# Side-chain swaps in a minibinder against a Burkholderiales transcription regulator

The target is a transcription regulator protein from Burkholderiales.

Target sequence: MSEFPVRTGRQLPELLQAYRKQSGLTQSEVARRLGVTQQNLSSLERNADKVSAERLIELLNILGVELVLRKIEAAPSDALASPSDTPQW

Starting binder: HLSEEERAERIKRLLRLVIRRLAEVDPEKAAEAEREMEEAGDSPDDLEEAYNNGLYDYAKALNPEEGDPDEIGEAMEAIAAELEAELEAEEQ

The predicted pose of the binder on its target:
């Protein structure tokens, strides 16, 4: 099971195409499941960073991909940039 | 009831039509579309994807400011309908 961190929306078009092809699905098959034309699907795929979140989740589900929201944790050095938190006891 | 070979040939004809339109507005994208057609060979599915890529590039060339995927997709549909009518006129 592959996970790819997505930091910017511009990563989405390439990733969605890769997931679709990995699943063995054509644009026509995905379009049919989404209820849109092949042309519309082609546009959605290439502009995935501009689709609504609801539409993106629907597309991902068809591709067998789960959207996971994961909190980004600061690197240890960045976390140490905060003020001293050592409690005084 | 088209055979896989007949489907591939029809898609190639449509793809050539969009390439000609692309060449008038974005020759670099037209050259990309020609390479993609050659790479697709006789695969109807790969040819269809190349055709949709060409439609997209042409639609974007005609309206570069449009960023809404639904509007771009509608423009692609309209162009596809024009090309299919053009192809049928050539066959008459």
């Amino acid at each position: 099971m592959s996970e790819f961190p997505v930091r910017t929306g511009r990563q989405l078009p390439e990733l969605l195409q890769a997931y679709r092809k990995q699943s063995g699905l054509t644009q026509s098959e995905v379009a049919r499941r989404l209820g849109v034309t092949q042309q519309n699907l082609s546009s959605l795929e290439r502009n995935a960073d501009k689709v609504s979140a609801e539409r993106l989740i629907e597309l991902l589900n068809i591709l067998g991909v789960e959207l996971v929201l994961r909190k980004i944790e600061a690197a240890p050095s960045d976390a140490l940039a905060s003020p001293s938190d050592t409690p005084q006891w | 009831h088209l055979s896989e070979e007949e489907r591939a040939e029809r898609i190639k004809r449509l793809l050539r039509l969009v390439i000609r339109r692309l060449a008038e507005v974005d020759p670099e994208k037209a050259a990309e579309a020609e390479r993609e057609m050659e790479e697709a060979g006789d695969s109807p599915d790969d040819l269809e994807e190349a055709y949709n890529n060409g439609l997209y590039d042409y639609a974007k060339a005609l309206n570069p400011e449009e960023g809404d995927p639904d509007e771009i997709g509608e423009a692609m549909e309209a162009i596809a309908a024009e090309l299919e009518a053009e192809l049928e006129a050539e066959e008459q």

None of these binders has been made or assayed, so all structures and binding effects are predictions.

## Round 1: D45A and M76Y

Together, D45A and M76Y are expected to reduce affinity sharply. In the starting binder, Asp45 on helix 3 rests against target Thr26, and Met76 on helix 4 lies against target Gln39. The variant cannot be placed reliably on the target. A rigid ring may fit poorly where flexible methionine sits, but either swap could be responsible. The starting design remains the running best.

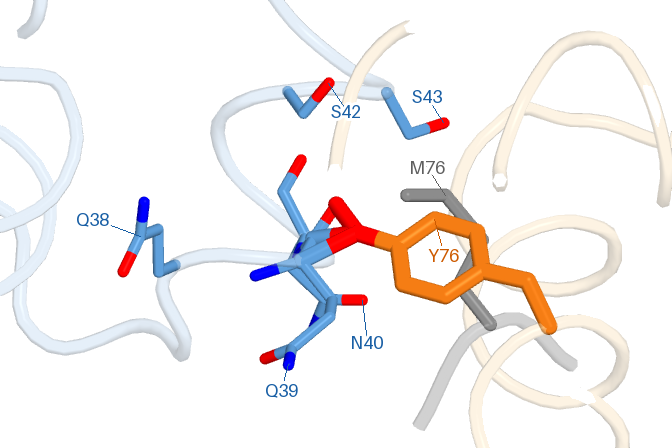
M76Y near target Gln39, Asn40 and Ser43, with the old side chain gray, the new one orange and target residues blue. Each close-up shows one of several predicted models, with close polar atoms joined by dashes; the description keeps to bonds found in a majority of the models.

## Round 2: L55S and P69M

The L55S and P69M pair is computed to be strongly unfavorable and is dropped. Binder Leu55 on helix 3 contacts target Gln39. Binder Pro69 on helix 4 nestles against target Leu44, Asn47 and Lys50 and makes a backbone hydrogen bond to Ser43. No dependable binding arrangement emerges after the swaps, possibly because that patch suits a compact proline better than a long methionine.

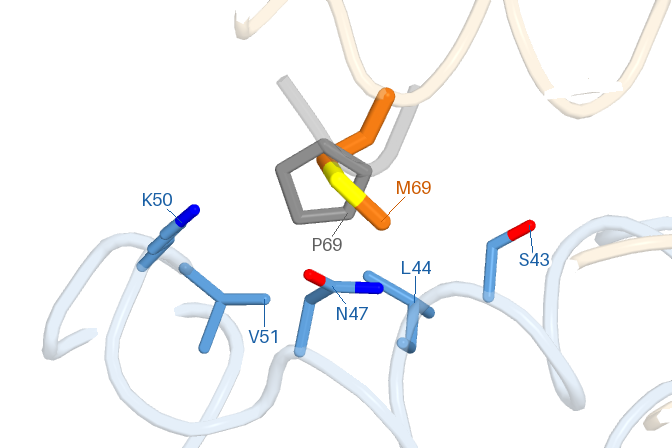
P69M beside target Ser43, Leu44, Asn47 and Lys50.

## Round 3: E48P and E77R

Swapping in E48P and E77R is expected to hurt badly, so neither is kept. Binder Glu48 on helix 3 hydrogen-bonds to target Gln38, and binder Glu77 on helix 4 to target Thr37. The variant's position is uncertain. Proline may distort helix 3, while arginine replaces a hydrogen-bond acceptor with a longer donor of opposite charge.

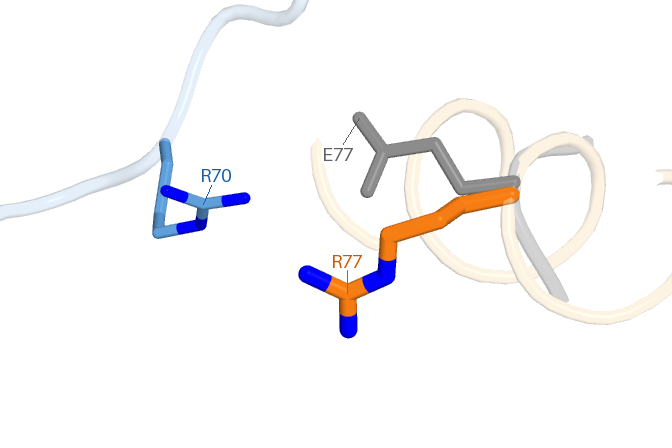
E77R and target Arg70, with the old binder overlaid on the new pose.

## Round 4: D70E and A78E

D70E and A78E, both on helix 4, are expected to leave affinity about the same, and the running best stands. Binder Asp70 only grazes target Asn40 and Leu44, and Glu70 instead brushes target Arg55. Position 78 has no lasting contact in either form. Elsewhere, binder Asn52 gains packing with target Ser42 as binder Ile72 loses it with target Ser43, changes that may offset each other.

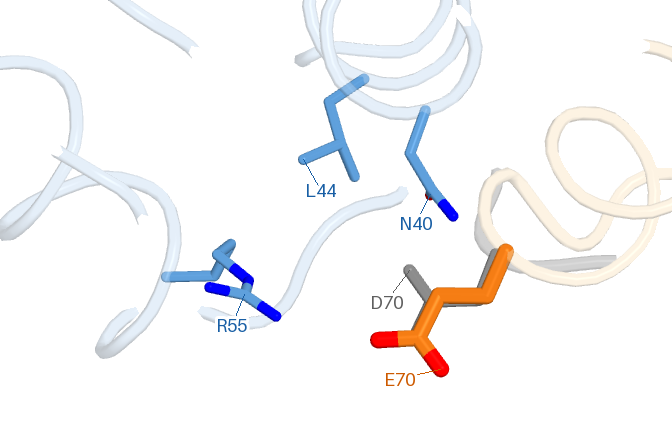
D70E with target Asn40, Leu44 and Arg55.

## Round 5: E48Q and G73T

Combining E48Q with G73T is computed to be highly unfavorable, and both are discarded. Glutamine removes the charge from the binder's hydrogen-bond partner for target Gln38. Binder Gly73 on helix 4 sits just within reach of target Gln39, Asn40 and Ser43, where a branched threonine may lack room. The modelled complex is too uncertain to confirm either explanation.

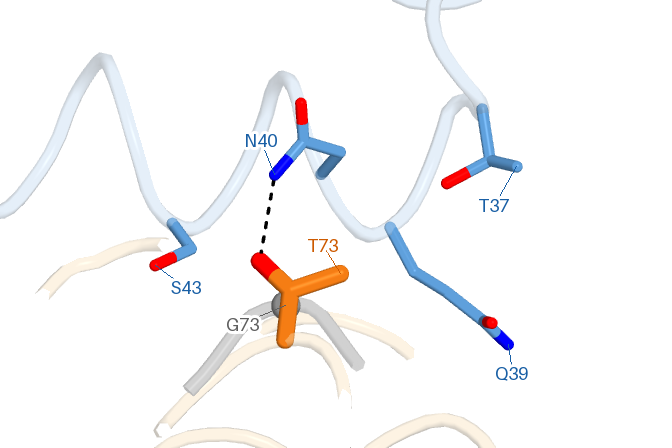
G73T facing target Thr37, Gln39, Asn40 and Ser43.

## Round 6: L55P and Y56R

L55P with Y56R is expected to reduce affinity greatly and is not adopted. Binder Leu55 meets target Gln39, while its neighbor Tyr56 lies against target Ser43 and Arg46 and hydrogen-bonds to Asn47. The variant finds no convincing placement. Proline could disrupt helix 3, and the new arginine could be repelled by target Arg46.

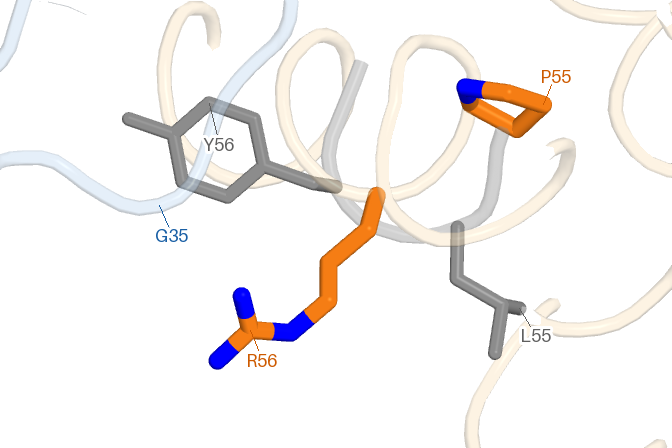
Y56R and L55P with target Gly35, the old binder superimposed on the new pose.

## Round 7: G67H, P69L and E77L

The swaps G67H, P69L and E77L are expected to hurt severely and are set aside. Binder Gly67, in a loop, skims target Asn47 and Lys50, so histidine adds bulk close to them. The leucines replace the proline fitted against target Leu44 and the glutamate bonded to target Thr37. The new contacts are unresolved, and the effects cannot be separated.

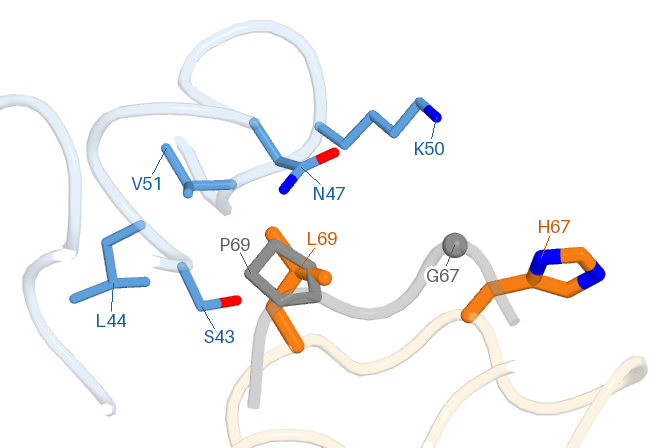
P69L and G67H near target Leu44, Asn47 and Lys50.

## Round 8: L15F and E77Y

Together, L15F and E77Y are expected to enhance affinity, and the variant becomes the running best. Binder Tyr77 keeps glutamate's packing against target Thr37 and Gln39 but not its hydrogen bond. Position 15, on helix 1, has no persistent target contact before or after.

Binder Glu74 gains a backbone hydrogen bond to target Asn40, while binder Asn52 loses its bond to target Gln27 and binder Leu55 its packing with target Gln39. A small shift in seating may be involved, but the contacts do not clearly explain the gain.

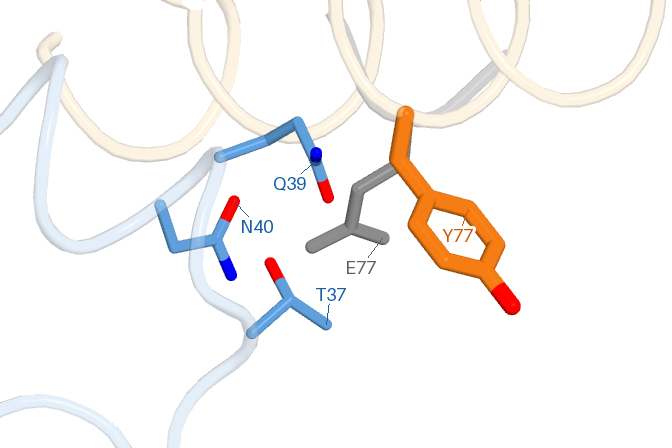
E77Y beside target Thr37, Gln39 and Asn40.

## Round 9: D57G and Y77I

The D57G and Y77I pair is computed to be very unfavorable and is rejected. Binder Asp57 on helix 3 forms a salt bridge with target Arg46, and binder Tyr77 covers target Thr37 and Gln39. The variant has no trustworthy docked position. Glycine cannot supply the salt bridge and may loosen the helix, while β-branched isoleucine may fit less well than tyrosine.

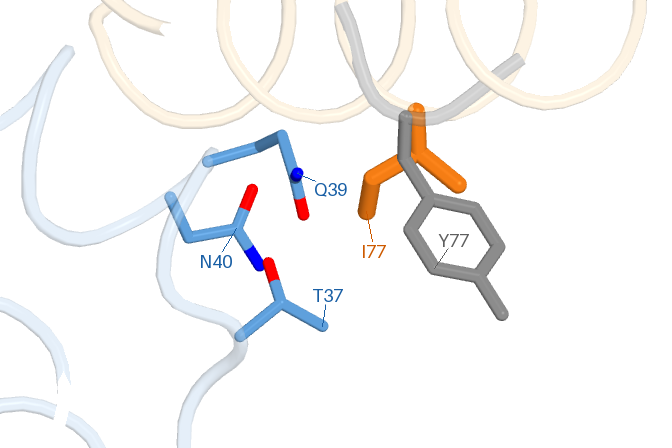
Y77I near target Thr37, Gln39 and Asn40.

## Round 10: E48Y and E74K

E48Y and E74K are expected to reduce affinity, leaving the running best unchanged. Binder Tyr48 still lies against target Gln38 but hydrogen-bonds to Gln39 instead. On helix 4, binder Glu74 bonds to target Asn40 through backbone and side chain, whereas Lys74 hardly reaches it. That loss may outweigh new packing between binder Pro69 and target Val51.

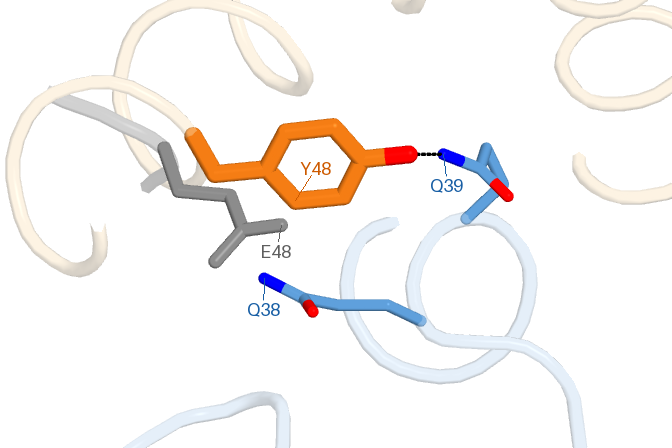
E48Y with target Gln38 and Gln39.

## Round 11: L55Y and Y56D

Introducing L55Y and Y56D is expected to hurt greatly, and neither goes forward. Binder Leu55 now only brushes target Gln39, but binder Tyr56 still engages target Ser43, Arg46 and Asn47. Aspartate could in principle pair with Arg46, yet no reliable complex results. Crowding at position 55 and aspartate's weak helix preference are possible causes.

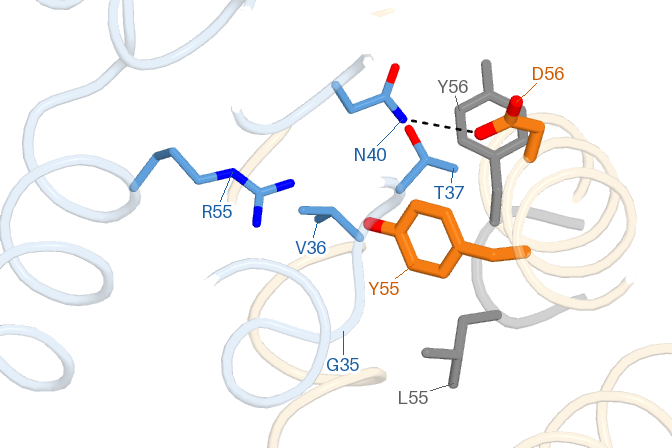
Y56D and L55Y with target Gly35, Thr37, Asn40 and Arg55, the old binder overlaid on the new pose.

## Round 12: E49D and I72F

E49D with I72F is computed to be strongly unfavorable and is dropped. Binder Glu49 on helix 3 forms salt bridges with target Arg20 and Lys21, hydrogen-bonds to Gln17 and leans on Gln27. Binder Ile72 on helix 4 contacts target Ser43. The variant's binding mode is unresolved. Aspartate keeps the charge but may fall short of these partners, and phenylalanine may crowd Ser43.

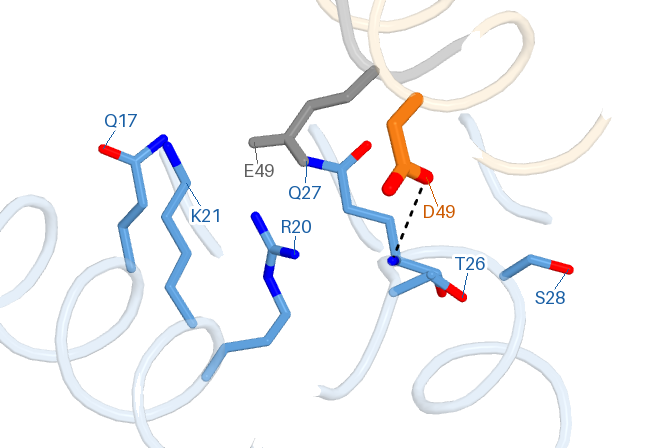
E49D among target Gln17, Arg20, Lys21 and Gln27.

## Round 13: N52Q, Y56G and Y77E

The swaps N52Q, Y56G and Y77E are expected to help, and all enter the running best. On helix 3, binder Gln52 keeps asparagine's hydrogen bond to target Gln39 and contact with Ser42, and its longer chain also lies against Gln38 and Gln39. Binder Gly56 gives up tyrosine's contacts and merely grazes target Arg46. The restored Glu77 again bonds to target Thr37.

Binder Lys60 now hydrogen-bonds to target Asn47, and binder Asn53 meets target Arg46 through packing and a backbone bond in place of its side-chain bond. These contacts may compensate for the missing ring. Binder Glu48 loses its bond to target Gln38, and binder Glu74 its backbone bond to target Asn40. No swap can be credited alone.

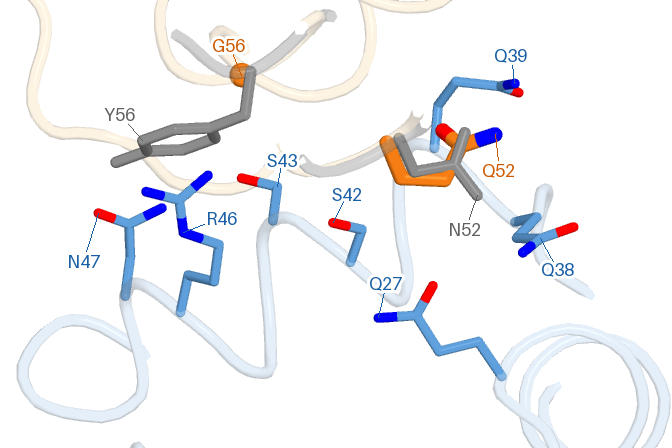
N52Q and Y56G near target Gln38, Gln39, Ser42, Arg46 and Asn47.

## Round 14: E48S and D70E

Combining E48S with D70E is computed to be favorable, and both are carried forward. Binder Glu48 only rests against target Gln38 at this stage, whereas the short Ser48 hydrogen-bonds to it. Binder Glu70 loses the bond that Asp70 makes to target Asn40. Serine is the likelier contributor, since the round 4 pair containing D70E is neutral, though that comparison involves a different background.

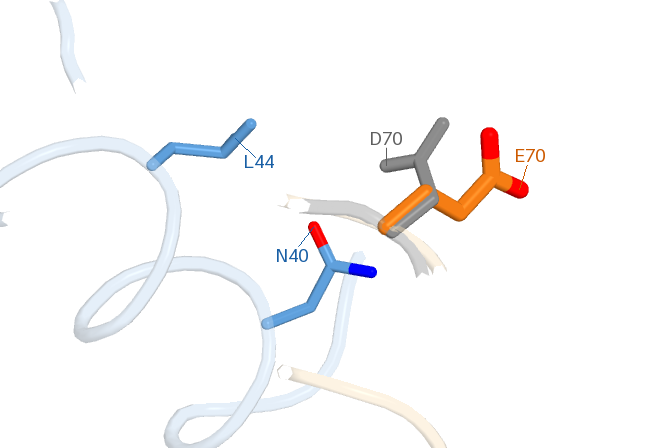
D70E beside target Asn40 and Leu44.

## Round 15: N53E and M76S

N53E and M76S are expected to reduce affinity sharply and are not kept. Binder Glu53 retains asparagine's contacts with target Arg46 and adds a salt bridge, and binder Ser76 still touches target Gln39. However, binder Lys29 on helix 2 now lies near the like-charged Arg46, and binder Glu77 loses its bond to target Thr37. These changes, with the loss of methionine's nonpolar bulk, may outweigh both the salt bridge and a regained backbone bond from binder Glu74 to target Asn40.

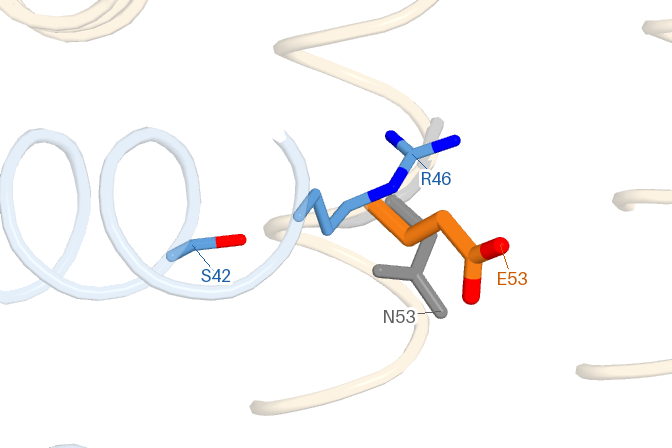
N53E with target Ser42 and Arg46.

## Round 16: E36A, A78R and E90L

The swaps E36A, A78R and E90L are computed to be roughly neutral, so the running best stays. Binder position 36 is on helix 2, and positions 78 and 90 are on helix 4. None holds a target contact before or after, which probably explains why their charges matter little.

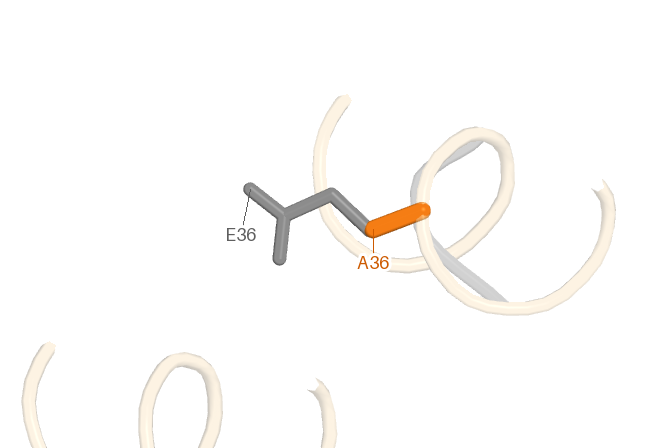
E36A, with no target residue near enough to draw.

## Round 17: S48Q and D57W

S48Q with D57W is expected to hurt badly and is discarded. Binder Gln48 touches target Gln38 without serine's hydrogen bond, and binder Trp57 lies against target Arg46 without aspartate's salt bridge. Binder Asn53 also loses its hold on Arg46, and binder Lys60 its bond to target Asn47. Packing alone appears a poor substitute for these polar pairings.

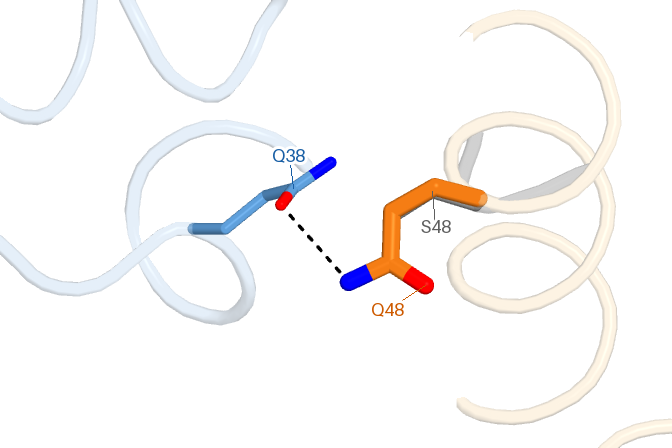
S48Q beside target Gln38.

## The final design and what the target favors

The best design overall comes from round 14. Its net swaps, L15F, E48S, N52Q, Y56G and D70E, are together expected to enhance affinity greatly over the start, and its interface is modelled with confidence.

Final binder: HLSEEERAERIKRLFRLVIRRLAEVDPEKAAEAEREMEEAGDSPDDLSEAYQNGLGDYAKALNPEEGDPEEIGEAMEAIAAELEAELEAEEQ

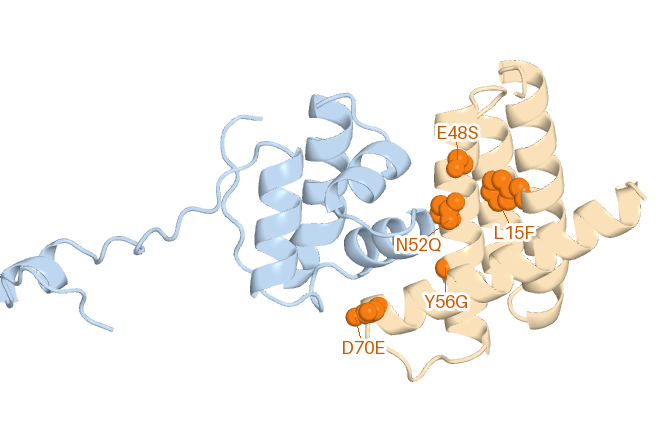
The final complex, with the target pale blue, the binder pale orange and side chains that differ from the start as orange spheres.

The predictions favor a largely polar face on binder helices 3 and 4, although grouped swaps make each position's preference an inference. On helix 3, they favor acids opposite the target's basic residues: Glu49 for target Arg20 and Lys21, and Asp57 for target Arg46. Hydrogen-bonding side chains of suitable length accompany them, with a short Ser48 for target Gln38, a longer Gln52 for target Gln39 and Lys60 for target Asn47. Binder Asp45 and Asn53 add packing against target Thr26 and Arg46, respectively.

On helix 4, they favor compact Pro69 against the patch around target Leu44, flexible Met76 against target Gln39, and glutamate at 77 for target Thr37, with tyrosine also tolerated there.

The predictions argue against prolines within helix 3, shortening Glu49, removing the acid at 57, large residues at 48 and added bulk at 72 or 73. Position 56 can do without its ring in the final setting, but both charged replacements occur in strongly disfavored variants. Charge changes away from the interface offer little predicted benefit.